The binder covered an exposed β-strand of the bacterial Tol-Pal system-associated acyl-CoA thioesterase, along with part of a neighboring strand and the side of a nearby helix.

Target sequence: MSLDPFEWPLRIYFEDTDAAGIVYHARYLHYMERARTEWLRAKGMDVQELARDKRIVFTVRSVCVDYLRPARLSDTVYASVVVRRVGGASIDLSQVIRRDHETLCDGTVRLACVDVDSMRPRGIPKVLASAIRHDTKK

Starting minibinder, 64 residues: PSKVDMIVMYYTSRGYKLTRYMKNLEDPEDMWTLLRLQKGKKVVIILFDLNKDRILYIIEFEVN

The predicted pose of the binder on its target:
């Protein structure tokens, strides 16, 4: 059994960087979003299937990122997803982007469970909430 | 690029580093982005009103 958090590998390409080879700050948000998408997919919660079958989507309600050290061209980085809390209609996550053992940025994200038809908050289906809470025991 | 992106670029081109980014969309009537930029001991905090698409305030100070 692995006690490590879910992580998604990403490679830094030219398009991610400025002229000095430093990753644009907005790209870290994109990396975190990609990791969340892949985390859900790994739990059997593909975005299209959730929308089609459960009529829900998870949307970002808030995000806070601390930028500690820059990522650079040619870096391989890992974006983590750690579930901190599962509420009735929300999920609180911690996400870190690291290079080797060095934390490059540290973020907190609140997601809301939203009905795709009304675009209003709704409760997370029980089976999904149970699957997500299984992850928090780490 | 968004106005928030242009603000960040204005400061980073002047030697500041973005140290904290916050975006809050929880209240549709009060959506905002907060930026913390730092150059040495100089800190600039900017609150950007997403509903009105403009800067609400700027706070500048020095840390020790």
């Amino acid at each position: 059994m692995s006690l490590d958090p879910f992580e998604w590998p990403l490679r830094i390409y030219f398009e991610d960087t400025d002229a000095a080879g430093i990753v644009y700050h907005a790209r870290y948000l994109h990396y975190m979003e990609r990791a969340r998408t892949e985390w859900l997919r790994a739990k059997g919660m593909d975005v299209q299937e959730l929308a089609r079958d459960k009529r829900i989507v998870f949307t970002v309600r808030s995000v806070c990122v601390d930028y500690l050290r820059p990522a650079r061209l040619s870096d391989t980085v890992y974006a983590s997803v750690v579930v901190r809390r599962v509420g009735g209609a929300s999920i609180d996550l911690s996400q870190v982007i690291r290079r080797d053992h060095e934390t490059l940025c540290d973020g907190t994200v609140r997601l809301a469970c939203v009905d795709v038809d009304s675009m209003r908050p709704r409760g997370i289906p029980k089976v999904l909430a149970s699957a997500i809470r299984h992850d928090t025991k780490k | 690029p968004s106005k928030v992106d242009m603000i960040v670029m204005y400061y980073t081109s002047r030697g500041y580093k973005l140290t904290r980014y916050m975006k809050n969309l929880e209240d549709p009537e009060d959506m905002w982005t907060l930026l913390r930029l730092q150059k040495g001991k100089k800190v600039v905090i900017i609150l950007f009103d997403l509903n009105k698409d403009r800067i609400l305030y700027i706070i500048e100070f020095e840390v020790n």

The binder's first strand and the following loop formed backbone hydrogen bonds with target R61, V63, V65 and Y67, while its side chains reached H25 and L29 on the target helix. All structures and binding effects here were computed, and none was measured. Each variant was built on, and compared with, the best design so far, called the reference.

## Variant 1: M22L

Binder M22, on the first strand, rested against target C64. As I read the prediction, M22L was a large loss for binding. The variant could not be placed reliably on the target, perhaps because branched leucine fitted poorly where flexible methionine had lain. M22 stayed.

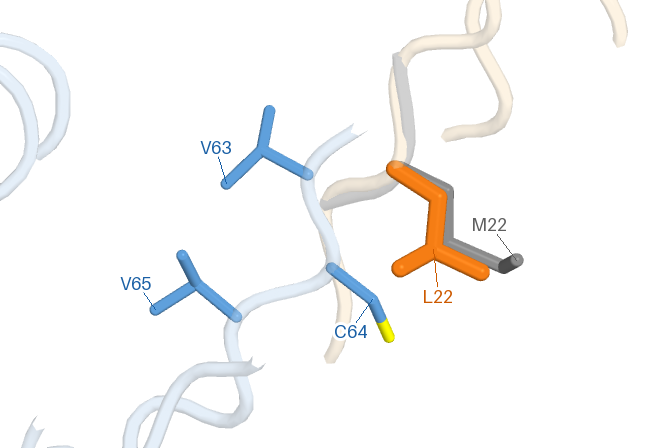
M22L laid onto the reference pose, with the old side chain in gray, the new one in orange, and target V63, C64 and V65 in blue. Only one of the repeated predictions is pictured each time, with dashes for its possible hydrogen bonds; some don't hold up in repeat predictions, and the text doesn't count them.

## Variant 2: E26Y

Binder loop residue E26 formed a salt bridge with target R110 and lay against target R61, sharing a backbone hydrogen bond with it. The computed call on E26Y was weakened binding relative to the reference. Tyrosine touched both arginines and hydrogen-bonded to R110, which apparently did not make up for losing the salt bridge and backbone bond together. E26 was retained.

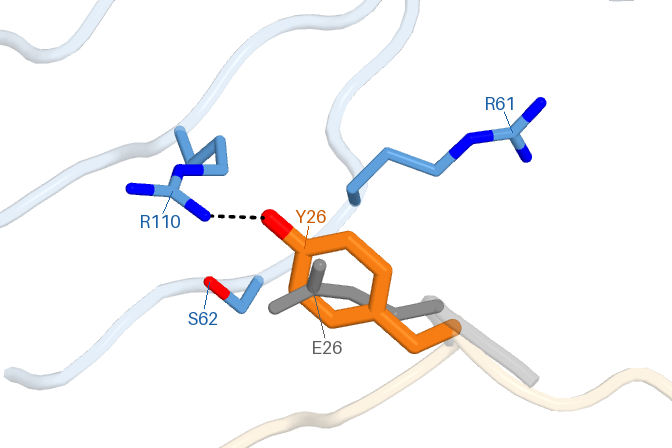
E26Y beside target R61, S62 and R110.

## Variant 3: K17W

Binder K17, on the first strand, had no consistent contact with the target. Per the model, K17W probably enhanced recognition, and this variant became the reference. Tryptophan lay against target Y67, R69 and P70 and hydrogen-bonded to the Y67 backbone, while binder Y21 gained contact with target H25. The indole likely extended the interface by supplying both a broad surface and a hydrogen-bond donor.

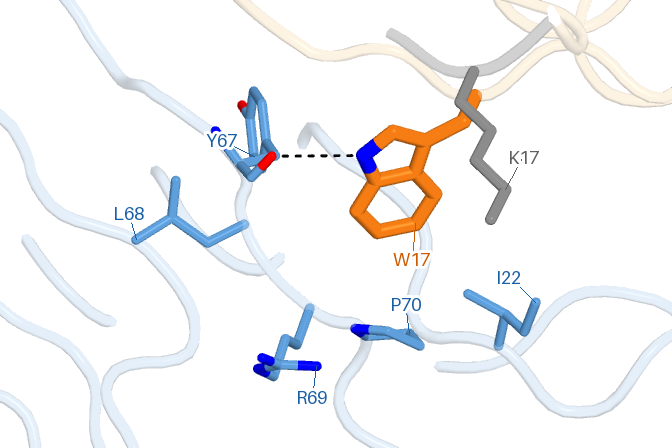
K17W with target I22, Y67, L68, R69 and P70.

## Variant 4: D5M

Binder D5, on the first helix, only grazed target H25 and A26. I saw D5M as a heavy predicted loss for binding, and it was dropped. No dependable bound arrangement emerged, a result that the aspartate's faint contacts did not explain.

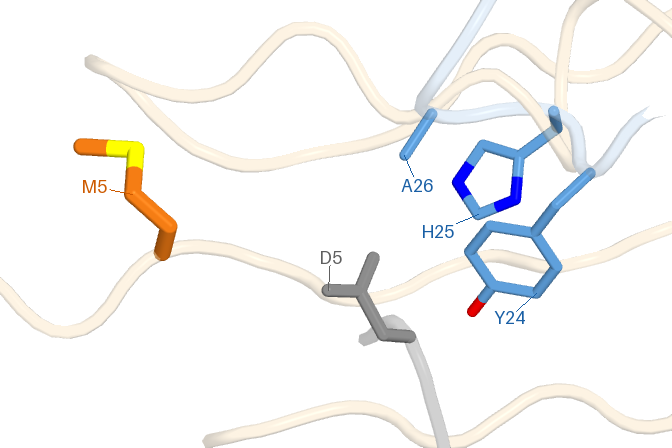
D5M overlaid on the reference pose near target Y24, H25 and A26.

## Variant 5: L25I

Binder loop residue L25 touched target R61 and made a backbone hydrogen bond to it. For L25I, the call was predicted binding about level with the reference. Isoleucine kept both interactions, as might be expected of a similar side chain, and binder N24 picked up target S62 without evident benefit. L25 stayed.

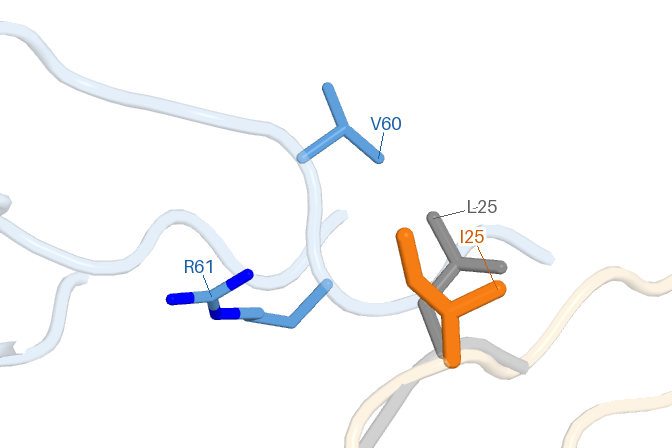
L25I next to target V60 and R61.

## Variant 6: V8I

Binder V8, on the first helix, sat against target H25. According to the model, V8I probably left recognition intact. Isoleucine still met H25 while binder Y21 lost touch with it, so the extra carbon may simply have redistributed the packing. The reference was unchanged.

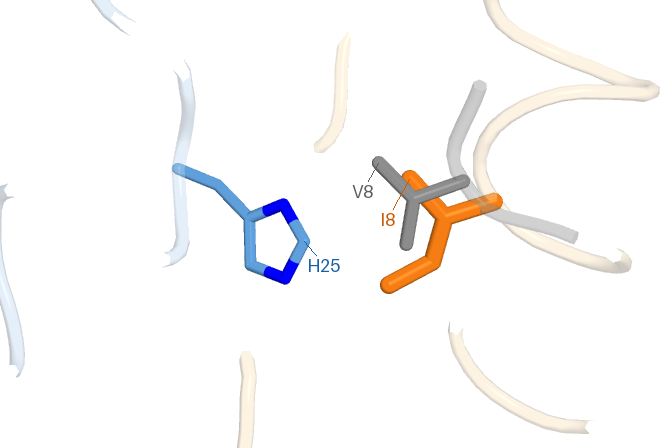
V8I beside target H25.

## Variant 7: V8T/L18G/M22Y

Binder V8 touched target H25, binder L18 touched target H25 and Y67, and binder M22 touched target C64. By my reading, V8T/L18G/M22Y was a major loss for modeled binding, and it was discarded. The model found no convincing placement. Glycine removed a hydrophobic side chain and may have loosened the strand, but its effect could not be separated from those of the other substitutions.

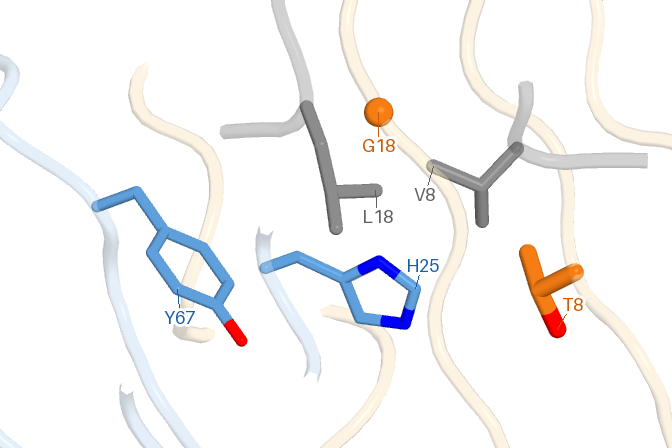
L18G and V8T laid onto the reference pose near target H25 and Y67.

## Variant 8: Y21I

Binder Y21 nestled against target H25, L29 and Y67 and paired its backbone with target V65. The prediction for Y21I was weaker binding than the reference. Isoleucine kept the backbone bond and touched V65 and Y67, and binder K23 gained contact with target V63. The shorter side chain no longer reached H25 or L29 on the target helix, which was the likely cost. Y21 remained.

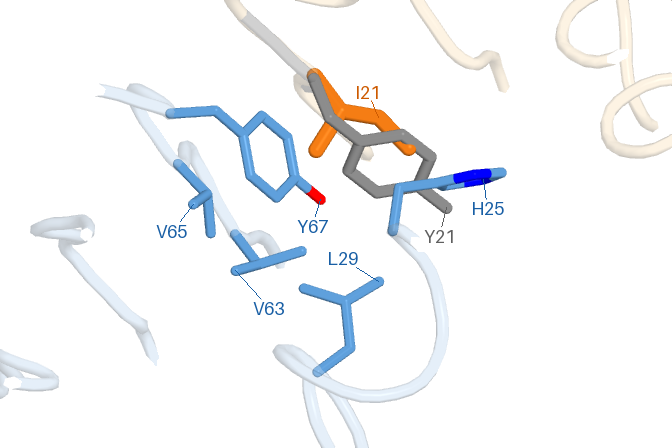
Y21I among target H25, L29, V63, V65 and Y67.

## Variant 9: M9Q/M22K/K23L

Binder M9 had no regular partner on the target, whereas binder M22 met target C64 and binder K23 paired its backbone with target V63. Per the model, M9Q/M22K/K23L probably impaired recognition severely, so it went no further. No reliable complex was obtained. Losing M22 was a plausible cause given M22L, although this variant did not isolate it.

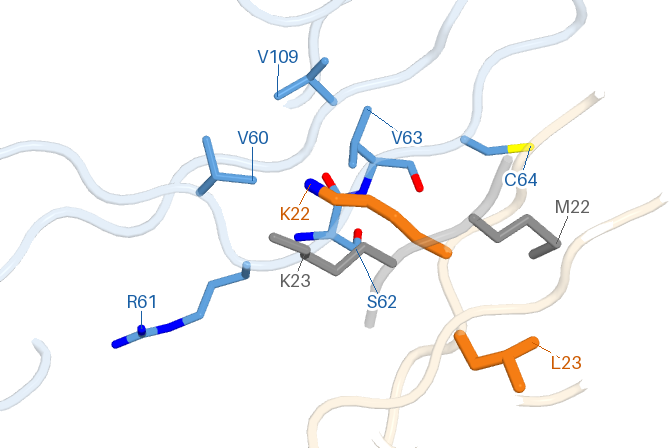
K23L and M22K overlaid on the reference pose near target V60 through C64 and V109.

## Variant 10: K23A/L25F/E26N

In the reference, binder K23 and L25 made backbone bonds to target V63 and R61, respectively. Binder L25 and E26 both leaned on R61, and E26 formed a salt bridge with target R110. The way I saw it, K23A/L25F/E26N was close to a non-event for predicted binding, and it was not adopted. Both backbone bonds survived, phenylalanine also reached target V60, and asparagine made a backbone bond to R61. These additions may have offset the missing salt bridge.

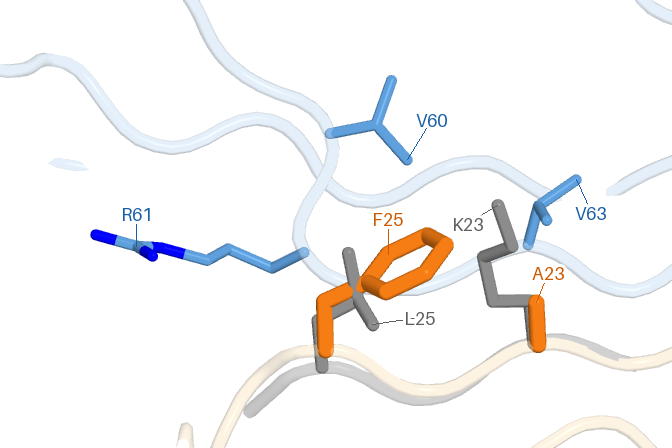
L25F and K23A with target V60, R61 and V63.

## Variant 11: P1M/V8I/K23M

Binder P1 had no lasting target contact, binder V8 touched target H25, and binder K23 held target V63 through the backbone. The computed call on P1M/V8I/K23M was improved binding, and all three substitutions joined K17W in the reference. M23 added packing against V63, while I8 still met H25 and M1 remained unengaged. Since V8I alone had changed little, hydrophobic contact from M23 was a reasonable but unproven explanation.

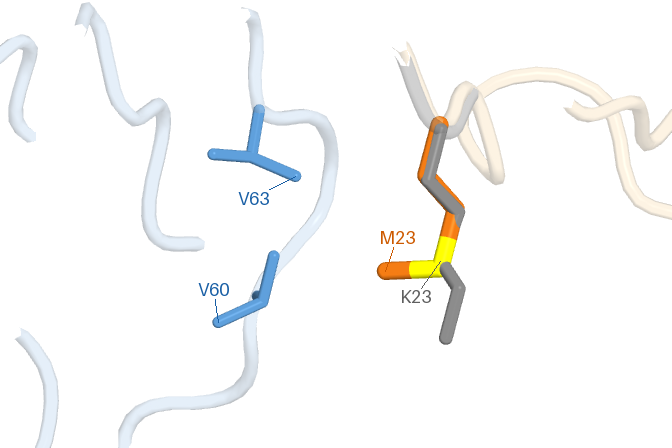
K23M beside target V60 and V63.

## Variant 12: L18F

Binder L18 lay against target H25 and Y67. In the model, L18F probably damaged recognition badly. The binder shifted, leaving phenylalanine without a steady partner. Binder I8 lost target H25, and binder W17 lost both its hydrogen bond to target Y67 and its contact with target R69. The ring seemed too bulky for the site, and L18 stayed.

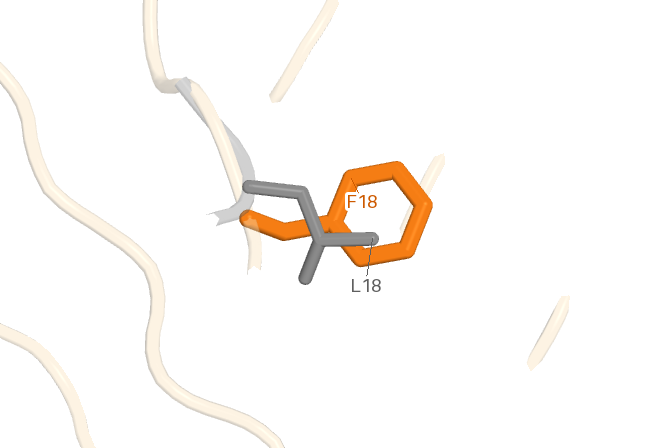
L18F with the earlier binder laid onto the variant's pose and no target residue near enough to draw.

## Variant 13: L18Y

L18Y replaced the same binder leucine, in contact with target H25 and Y67, with tyrosine. I read this as a large predicted loss for binding, and leucine was again retained. The model could not settle on a bound position. Together with L18F and the glycine-containing variant, this suggested a site suited to a medium-sized aliphatic side chain.

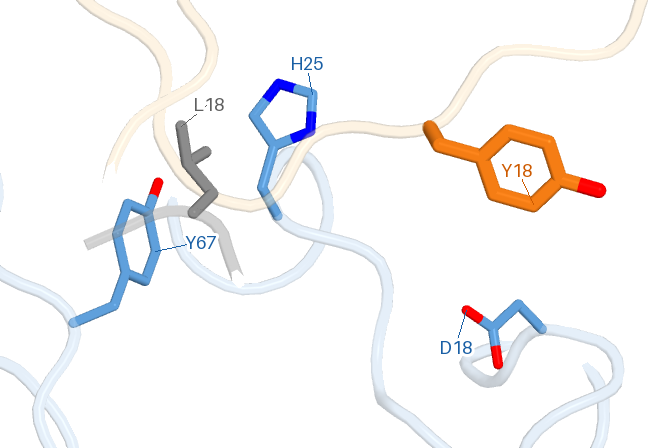
L18Y laid onto the reference pose near target D18, H25 and Y67.

## Variant 14: Y21R

Binder Y21 now touched target H25, L29, V63 and Y67, alongside its backbone bond to target V65. The modeled call on Y21R was greatly weakened binding, and it was rejected. Arginine preserved the backbone bond and the L29 and Y67 contacts but lost H25 and V63. Placing a charge in these largely nonpolar surroundings may explain why it cost more than isoleucine had.

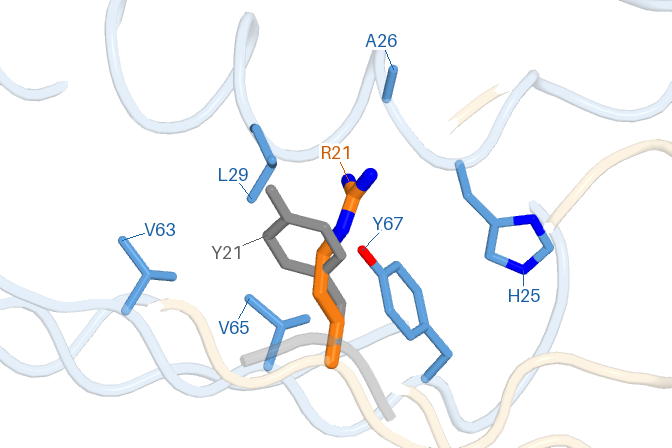
Y21R among target H25, A26, L29, V63, V65 and Y67.

## Variant 15: F61K

Binder F61, on the fourth strand, made no sustained contact with the target. Per the model, F61K probably enhanced recognition, and it was carried into the reference. Lysine made no sustained contact either, so the interface offered no explanation for the gain.

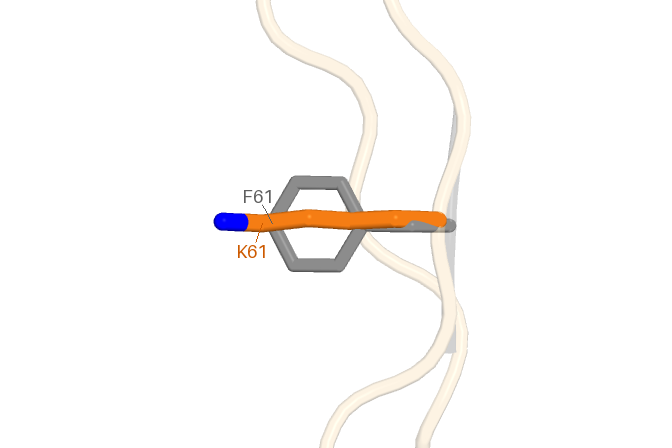
F61K on the binder, with no target residue close enough to show.

## Variant 16: L25I

Binder L25 still rested on target R61 and shared a backbone bond with it. To my eye, L25I made little difference to predicted binding in this background. Both interactions persisted, and binder N24 again met target S62. The position seemed tolerant because its hydrogen bond came from the backbone. L25 was kept.

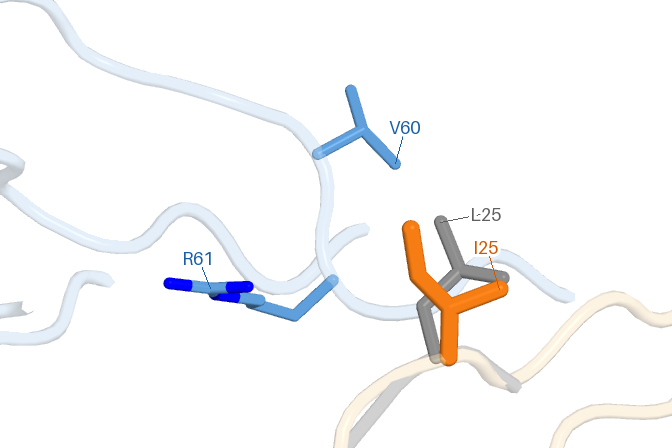
L25I alongside target V60 and R61.

## Variant 17: S13E

Binder S13, on the first helix, had no stable target contact. According to the model, S13E probably left recognition much as it was. Glutamate also found no partner on the target, presumably leaving its charge with little influence on binding. The substitution was not carried forward.

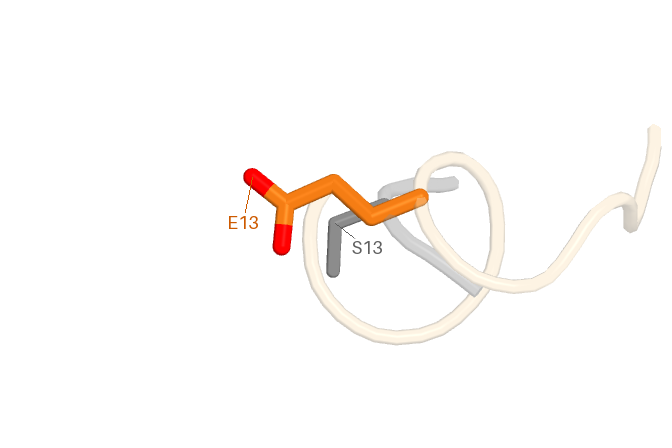
S13E on the binder, with no target residue near enough to show.

## Final design and target preferences

The best design carried P1M/V8I/K17W/K23M/F61K. It was predicted to bind far better than the starting design, with a confidently modeled interface.

Final sequence: MSKVDMIIMYYTSRGYWLTRYMMNLEDPEDMWTLLRLQKGKKVVIILFDLNKDRILYIIEKEVN

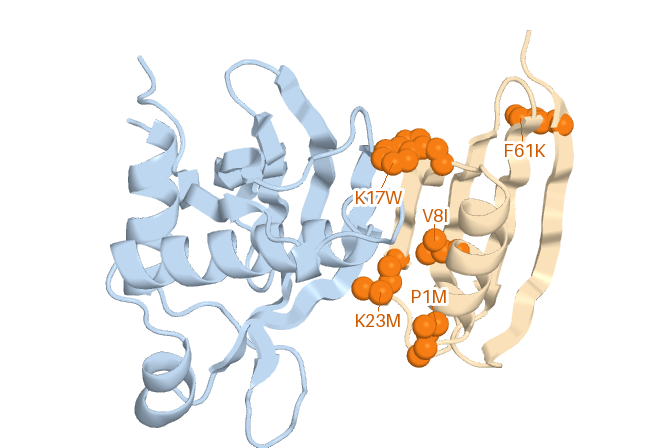
The final complex, with the target in pale blue, the binder in pale orange, and side chains that differ from the start as orange spheres.

The predictions favored a binder that paired with the target's exposed strand, using backbone bonds from binder positions 19, 21, 23, 25 and 26. Along that stretch, they favored tryptophan at 17 against target I22, Y67 and P70, leucine at 18 against target H25 and Y67, and tyrosine at 21 reaching target L29. Methionine was preferred at 22 beside target C64, and possibly at 23 against target V63. Either valine or isoleucine at 8 served to cover target H25.

Salt bridges joined binder R20 to target D66 and binder E26 to target R110, although the first was never varied and the second was dispensable in one combination. Away from the interface, the predictions preferred lysine to phenylalanine at binder position 61. The binder changes they argued against were aromatic rings at 18, a shorter or charged side chain at 21, replacement of M22, methionine at 5 and tyrosine at 26.